# Substitutions in a helical minibinder against a Sediminispirochaeta thioredoxin

A site made largely of loops poses a mixed chemical problem. Exposed backbone groups need precisely placed hydrogen-bond partners, an aromatic ring needs nonpolar cover, and nearby charged side chains need either water or an opposite charge. The target here is a thiol-disulfide isomerase and thioredoxin from Sediminispirochaeta, and the binder is an 82-residue minibinder that meets it with two helices. All structures are computed, and every verdict on binding is a prediction drawn from a modelled interface, not a measurement.

Target sequence: MLESVTTLTEYSKRVETTPLFLAYFTAPGCGVCTSIRPKIEGLLAAHPSIESCIIDISTQQKISAQLSIFSIPAVLFYAQGKETIREARYFSVEQLEEKIERYQALLEE

Starting design: NEEEKRRHIMRQFDQLMEEMEELEERLEEAEDEEEEREIRREIREVERQIKYFLELLKNNEPQFFDEFLEKYRRRRRRRRRR

Predicted starting complex, target first:
Amino acid sequence: MLESVTTLTEYSKRVETTPLFLAYFTAPGCGVCTSIRPKIEGLLAAHPSIESCIIDISTQQKISAQLSIFSIPAVLFYAQGKETIREARYFSVEQLEEKIERYQALLEE
Amino acid sequence: NEEEKRRHIMRQFDQLMEEMEELEERLEEAEDEEEEREIRREIREVERQIKYFLELLKNNEPQFFDEFLEKYRRRRRRRRRR
């Protein structure tokens, strides 16, 4: 479930305390973001062990700028508190999911 | 560090500018009005992305703002149709 995060401190805590974490970056009036969002939601529904958030770069500017996200749509994915995937603008959700599945397999050993 | 941060921001800027340039080239080559309308819609979306980019930069990394705004203006002047 894509829910908002309001502060960088909250964001950092989520990253540090969850085994798999995905952040989706968007803003109003982004047609590509509208197309991509349901695909990201489908990925998350298929992988319930991944915690997630959504960030509106127009209103949560400090989080976006601190993470160097200046173009959208964008995805940051963390495994064991470390950023392992960074995608922006144009990317394949299918390929993103394949990368994520490799990290899930490693955690399950 | 500031230079590494600038490089990350520059890569994202360059991608948007390259998208705009590609769209403008496609617009020049468009074969009918329907294709032109679609390409113009895509151009407006990239312009909106650049607006968000520059606003984010202005408000959160102001030390870079003038440089990127000038780069944007120069590239727009070169590609602008009259």

Each variant is built on, and compared with, the best design so far, initially the starting design. Residues belong to the binder unless marked as the target's.

## E19M + E45Y + L56M

E19M + E45Y + L56M is a much poorer predicted binder. No reliable complex emerges, so only the old contacts offer clues. E19 forms a salt bridge with target R89 and a hydrogen bond with target Y90, while L56 rests against target Q61 and F70. Methionine cannot replace that charge pair, which may contribute.

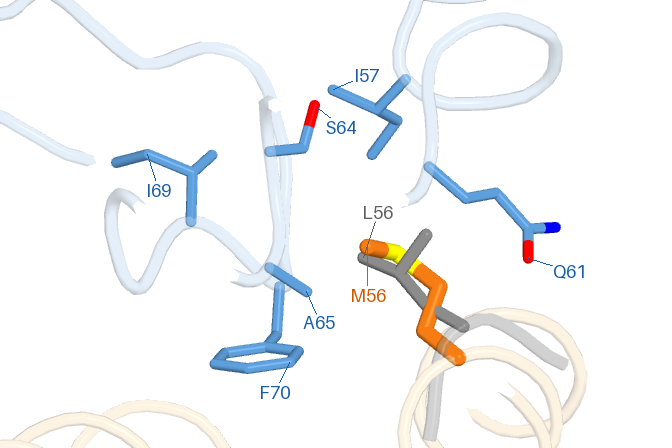
L56M near target Q61, A65 and F70, with the old side chain gray, the new one orange and target residues blue. Here and below, any dashes link polar atoms that lie close in one sampled model; a bond that most other predictions lack is treated as absent in the text.

## Q12A + E19M + E45M

Predicted binding is far poorer with Q12A + E19M + E45M. On helix 1, alanine gives up the hydrogen bonds from Q12 to the backbone of target S68, F70 and S71. M19 touches target R89 without a salt bridge, and M45 reaches target G29. These nonpolar contacts seem inadequate compensation for the lost polar ones.

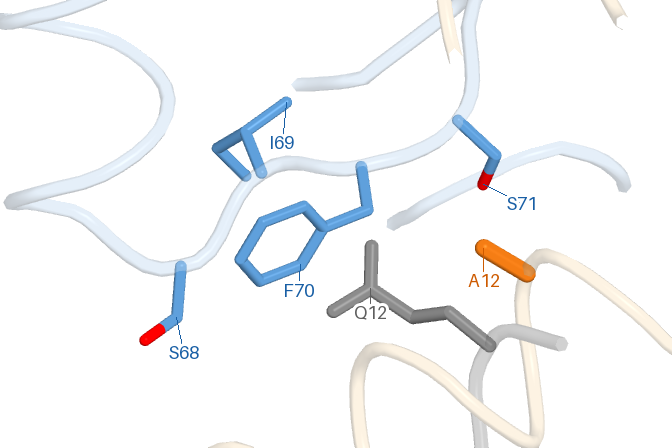
Q12A beside target S68, F70 and S71.

## L16W + Y52V + F53L

The variant L16W + Y52V + F53L is a far poorer predicted binder, with no dependable placement on the target. Originally L16 lies against target R89, F53 meets target F70, and Y52 hydrogen-bonds to the backbone of target P28. Valine lacks tyrosine's reach and hydroxyl, and tryptophan may crowd position 16.

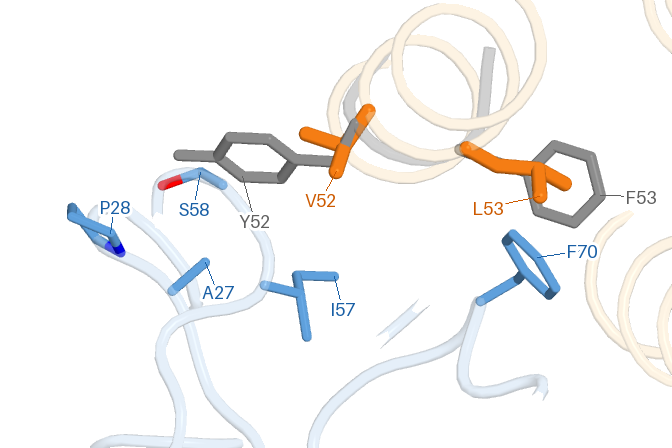
Y52V + F53L near target A27, P28, S58 and F70.

## H8R + Q49N + L56I

H8R + Q49N + L56I is a better predicted binder, and all three substitutions carry forward. On helix 2, the shorter amide of N49 keeps the backbone hydrogen bond to target I72 and adds bonds to target R89 and the backbone of target F70. I56 retains leucine's contacts and also meets target I57 and A65, suggesting that its branching fits this patch.

Where H8 has no steady partner, R8 touches target S68, although it sits near the like charge of target R86. The share of each substitution cannot be separated.

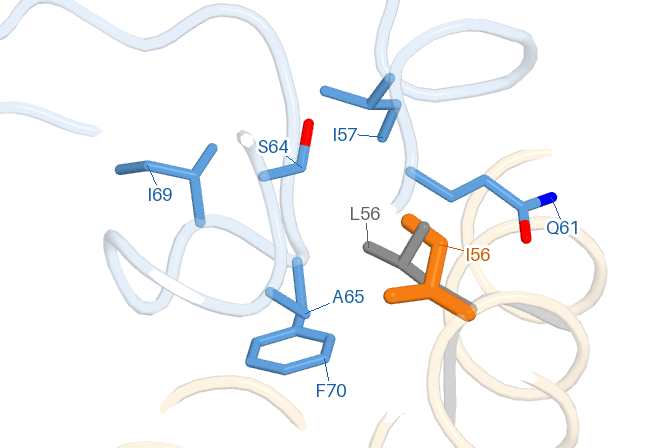
L56I among target I57, Q61, A65 and F70.

## N49T + L57F + E61A

Against this new best design so far, N49T + L57F + E61A is a much poorer predicted binder. T49 loses the asparagine's hydrogen bonds, and F57 only grazes target F70, which leucine packs against. E61, in a loop, has little contact to lose. Threonine is plausibly too short to bridge to the target backbone.

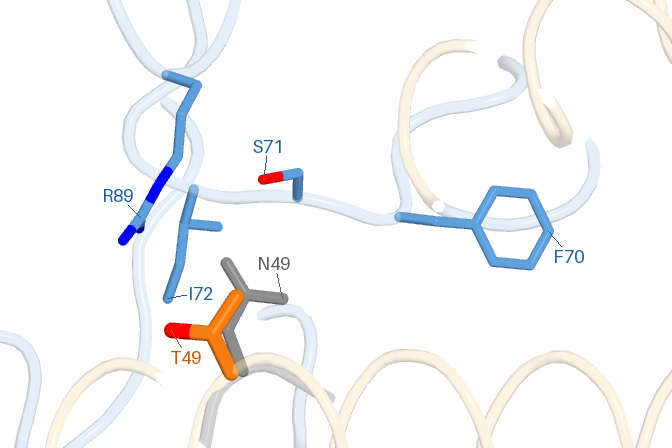
N49T near target F70, I72 and R89.

## R48S + F53Y + I56V

Combining R48S + F53Y + I56V gives a far poorer predicted binder whose position on the target is uncertain. Serine probably cannot reach the backbone of target G29 as R48 does. Around target F70, valine trims nonpolar surface and tyrosine introduces a hydroxyl that may lack a partner.

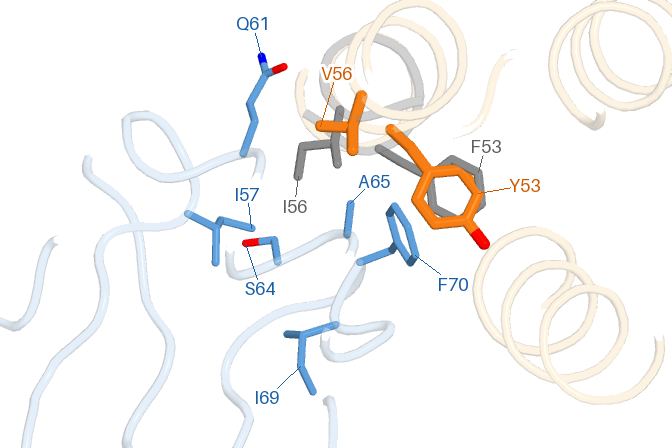
I56V + F53Y near target I57, A65 and F70.

## L16M + N49K + F53L

L16M + N49K + F53L is a poorer predicted binder. K49 lies against target C30 and I72 but makes none of the amide's hydrogen bonds, a likely cost. Position 16 trades target R89 for target S71, while L53 maintains contact with target F70.

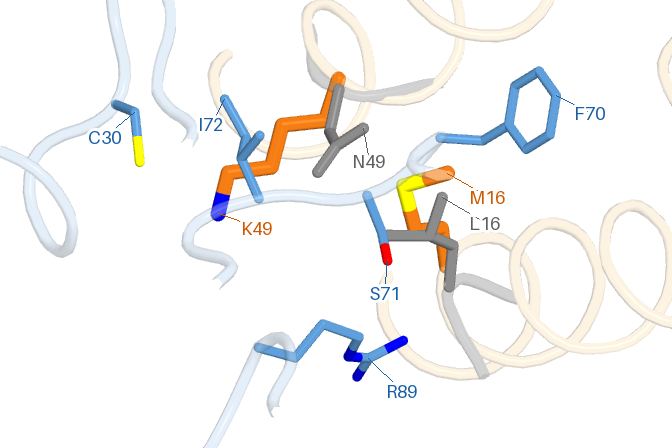
N49K + L16M near target C30, S71, I72 and R89.

## Q12E + E55M + L57V

A much poorer predicted binder results from Q12E + E55M + L57V. Glutamate resembles glutamine in shape but cannot donate hydrogen bonds, and E12 loses its hold on the backbone of target S68, F70 and S71. That appears to outweigh new packing by M55 on target S58 and Q61. V57 still meets target F70.

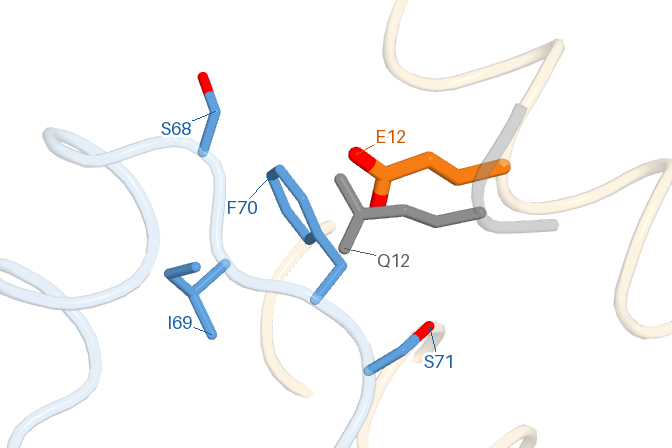
Q12E beside target S68, F70 and S71.

## Q12N + E45Y + I56Y

With Q12N + E45Y + I56Y, predicted binding is far poorer and no convincing complex forms. Shortening Q12 may put the target backbone out of reach. The tyrosines replace E45, which hydrogen-bonds to the backbone of target G31, and the closely packed I56, and either ring could be too bulky.

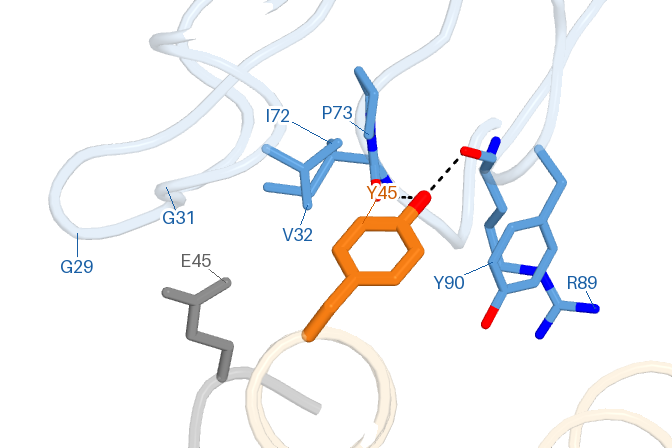
E45Y near target G29, G31 and V32.

## Q12Y + F53Y + L57W

Q12Y + F53Y + L57W makes a much poorer predicted binder. All three original residues touch target F70, and all three replacements are larger. Crowding and loss of the Q12 amide are reasonable suspects, though there is no trustworthy model of the new contacts.

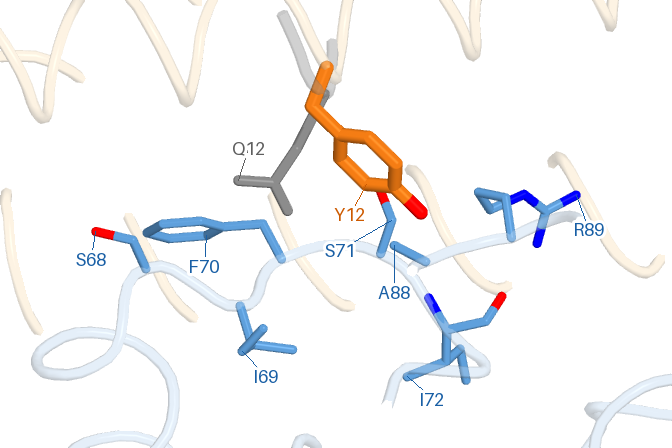
Q12Y laid onto the earlier design's pose, near target S68, F70 and S71.

## V46A + Y52E + F53W

The variant V46A + Y52E + F53W is a far poorer predicted binder and has no well-defined bound arrangement. V46 only brushes target R89, so the aromatic positions probably matter more. Glutamate puts a charge where the Y52 ring covers target A27 and S58, and tryptophan demands extra room beside target F70.

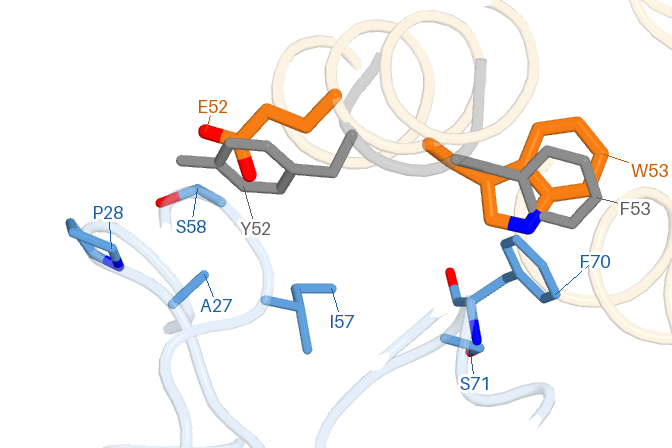
Y52E + F53W near target A27, P28, S58 and F70.

## R8M + F53M + N60E

R8M + F53M + N60E is a better predicted binder and becomes the best design so far. M8 packs against target S68 and R86, removing a positive charge from beside that arginine. E60 gives up the asparagine's hydrogen bond to target Q61 but gains a salt bridge with target K62. Flexible M53 keeps the contact with target F70.

Elsewhere, K5 bonds to the backbone of target A65, and Q12 and L16 gain contacts with target S71, while N49 loses its bond to target R89. Improved charge matching is a plausible explanation, but no substitution is tested alone.

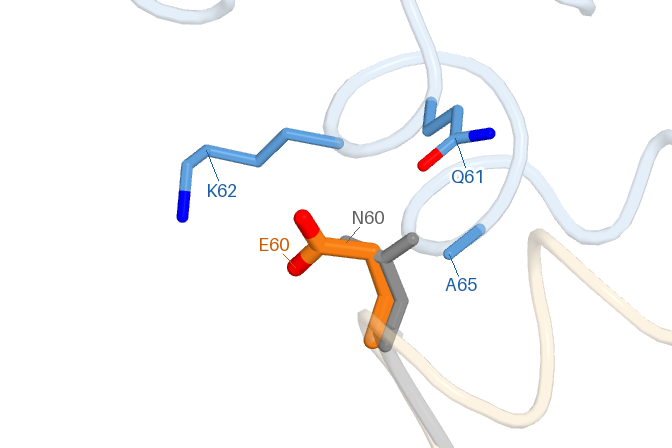
N60E beside target Q61, K62 and A65.

## Q15Y + N49F + M53W

Adding Q15Y + N49F + M53W yields a much poorer predicted binder that cannot be placed with confidence. Phenylalanine cannot reproduce the hydrogen bonds from N49 to the backbone of target F70 and I72. The other rings add bulk where Q15 meets target R89 and M53 meets target F70, possibly holding the helices away.

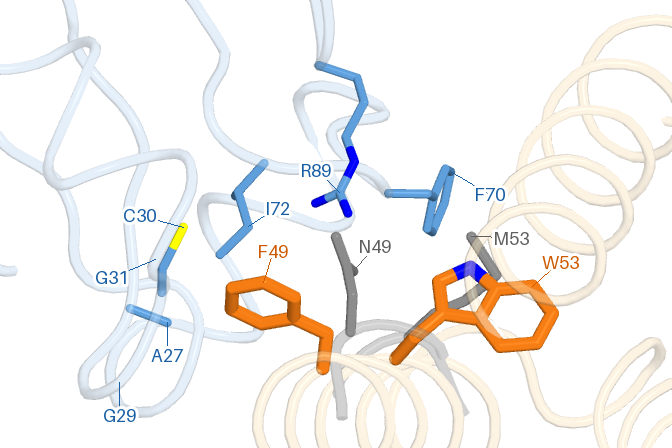
N49F + M53W near target C30, F70 and I72.

## M53W + N59T + E60Y

M53W + N59T + E60Y is a far poorer predicted binder. T59 drops the hydrogen bond to target Q61, and Y60 keeps its packing but forfeits the salt bridge with target K62. W53 still touches target F70, yet K5, Q12 and L16 each lose a contact, hinting that helix 1 is disturbed.

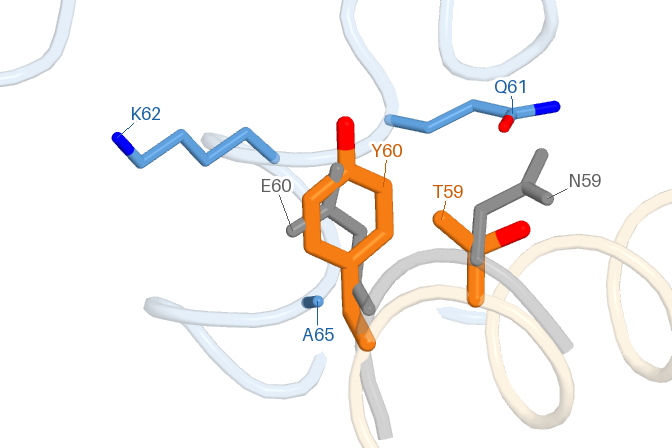
E60Y + N59T beside target Q61, K62 and A65.

## L57F + E60R + E61Y

Predicted binding is much poorer for L57F + E60R + E61Y. F57 stays on target F70, and Y61 gains packing there along with a hydrogen bond to the backbone of target A65. These additions apparently cannot offset the lost salt bridge from position 60 to target K62 and reduced packing by M8, Q15 and I56.

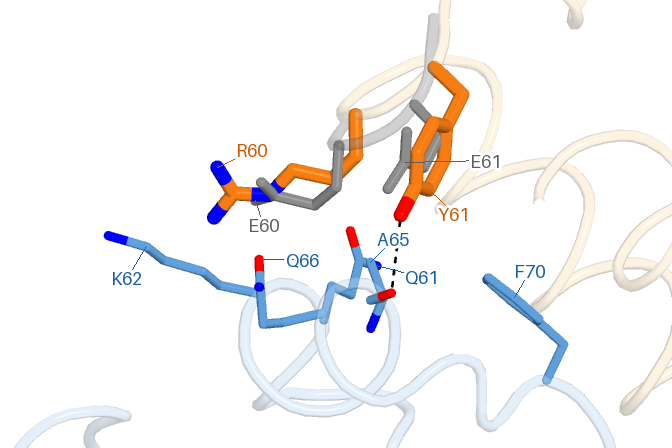
E60R + E61Y near target K62, A65 and F70.

## L16D + Y52V + L57Y

L16D + Y52V + L57Y produces a far poorer predicted binder, without a credible docked structure. Aspartate brings a charge where L16 packs against target S71 and R89, valine removes the hydroxyl and ring of Y52, and tyrosine enlarges a neighbor of target F70. Any of these could contribute.

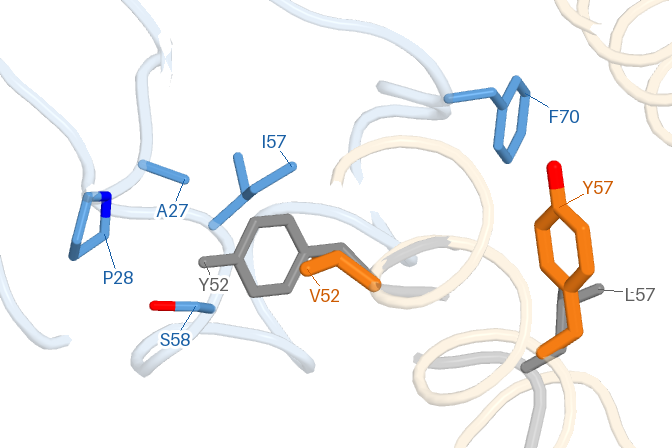
Y52V + L57Y near target P28, S58 and F70.

## I9N + E45T + E61D

The variant I9N + E45T + E61D is a much poorer predicted binder. N9 gains a hydrogen bond to target S68 but sets a polar amide against target F70, probably a worse partner than isoleucine. T45 loses the backbone bond to target G31, and Q12 loses its own to target F70. D61 makes no lasting contact.

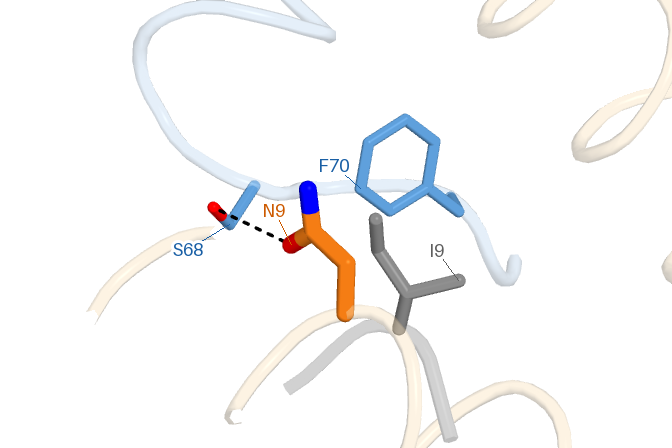
I9N beside target S68 and F70.

## M53A + E60R + E61F

M53A + E60R + E61F gives a poorer predicted binder. R60 replaces the salt bridge to target K62 with a close pair of positive charges, and A53 offers target F70 less surface. F61 adds packing on target A65 and F70, which may soften the loss.

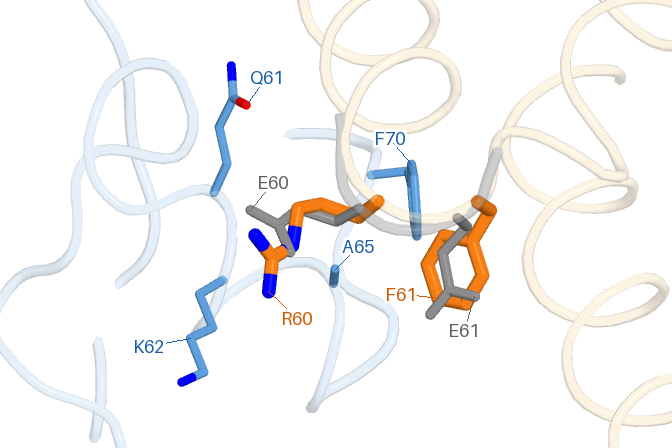
E60R + E61F near target K62, A65 and F70.

## K5A + L16E + M53A

With K5A + L16E + M53A, the design is a far poorer predicted binder. E16 forms a salt bridge with target R89, but E19 loses its own, suggesting that the glutamates compete. A5 cannot keep lysine's bond to the backbone of target A65. A53 still touches target F70, while N49 loses its backbone bond there.

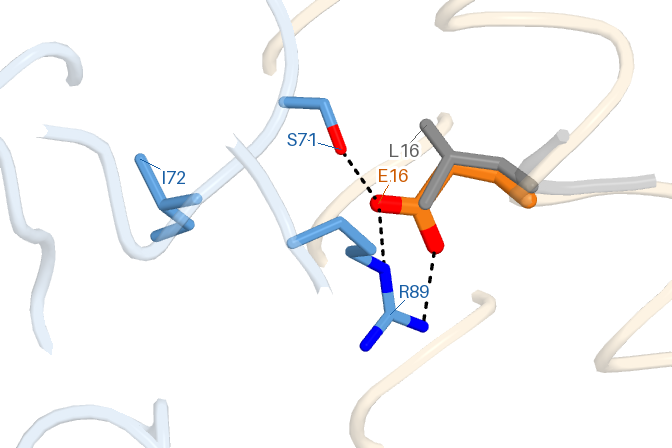
L16E near target S71, I72 and R89.

## H8M + Q49N + F53M + L56I + N60E

The best design overall combines H8R + Q49N + L56I with the later R8M + F53M + N60E. It is a far better predicted binder than the starting design, and its interface is modelled with confidence.

Final design: NEEEKRRMIMRQFDQLMEEMEELEERLEEAEDEEEEREIRREIREVERNIKYMLEILKNEEPQFFDEFLEKYRRRRRRRRRR

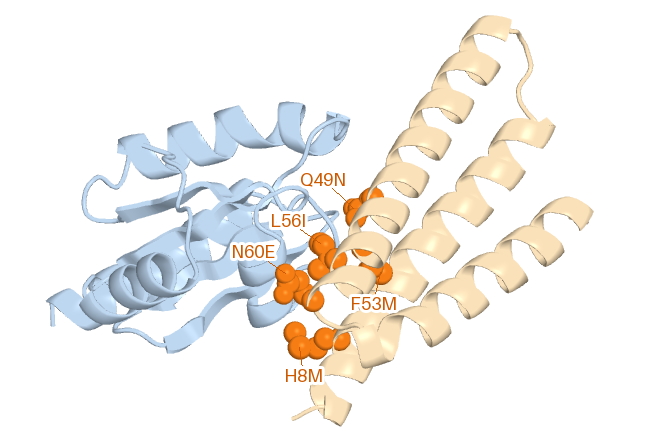
The whole final complex, with the target pale blue, the binder pale orange and side chains that differ from the start as orange spheres.

## What this target wants from a binder

Because substitutions always come in groups, preferences at single positions are inferences. The predictions favor amides of suitable length facing the target backbone from S68 to I72: glutamine at binder position 12 and asparagine at 49. Around target F70 they favor moderately sized nonpolar side chains, namely I9, M53, I56 and L57. Y52, R48 and E45 supply hydrogen bonds to the backbone of target P28, G29 and G31, respectively.

Near the target's positive charges, the preferred pattern is E19 with nonpolar L16 at target R89, E60 at target K62, and neutral M8 at target R86. The predictions disfavor variants that replace the amides at 12 or 49, remove the Y52 ring, put tyrosine or tryptophan at 53, 56 or 57, or set a positive charge beside target K62. Extra peripheral packing does not appear to repay lost backbone hydrogen bonds or salt bridges.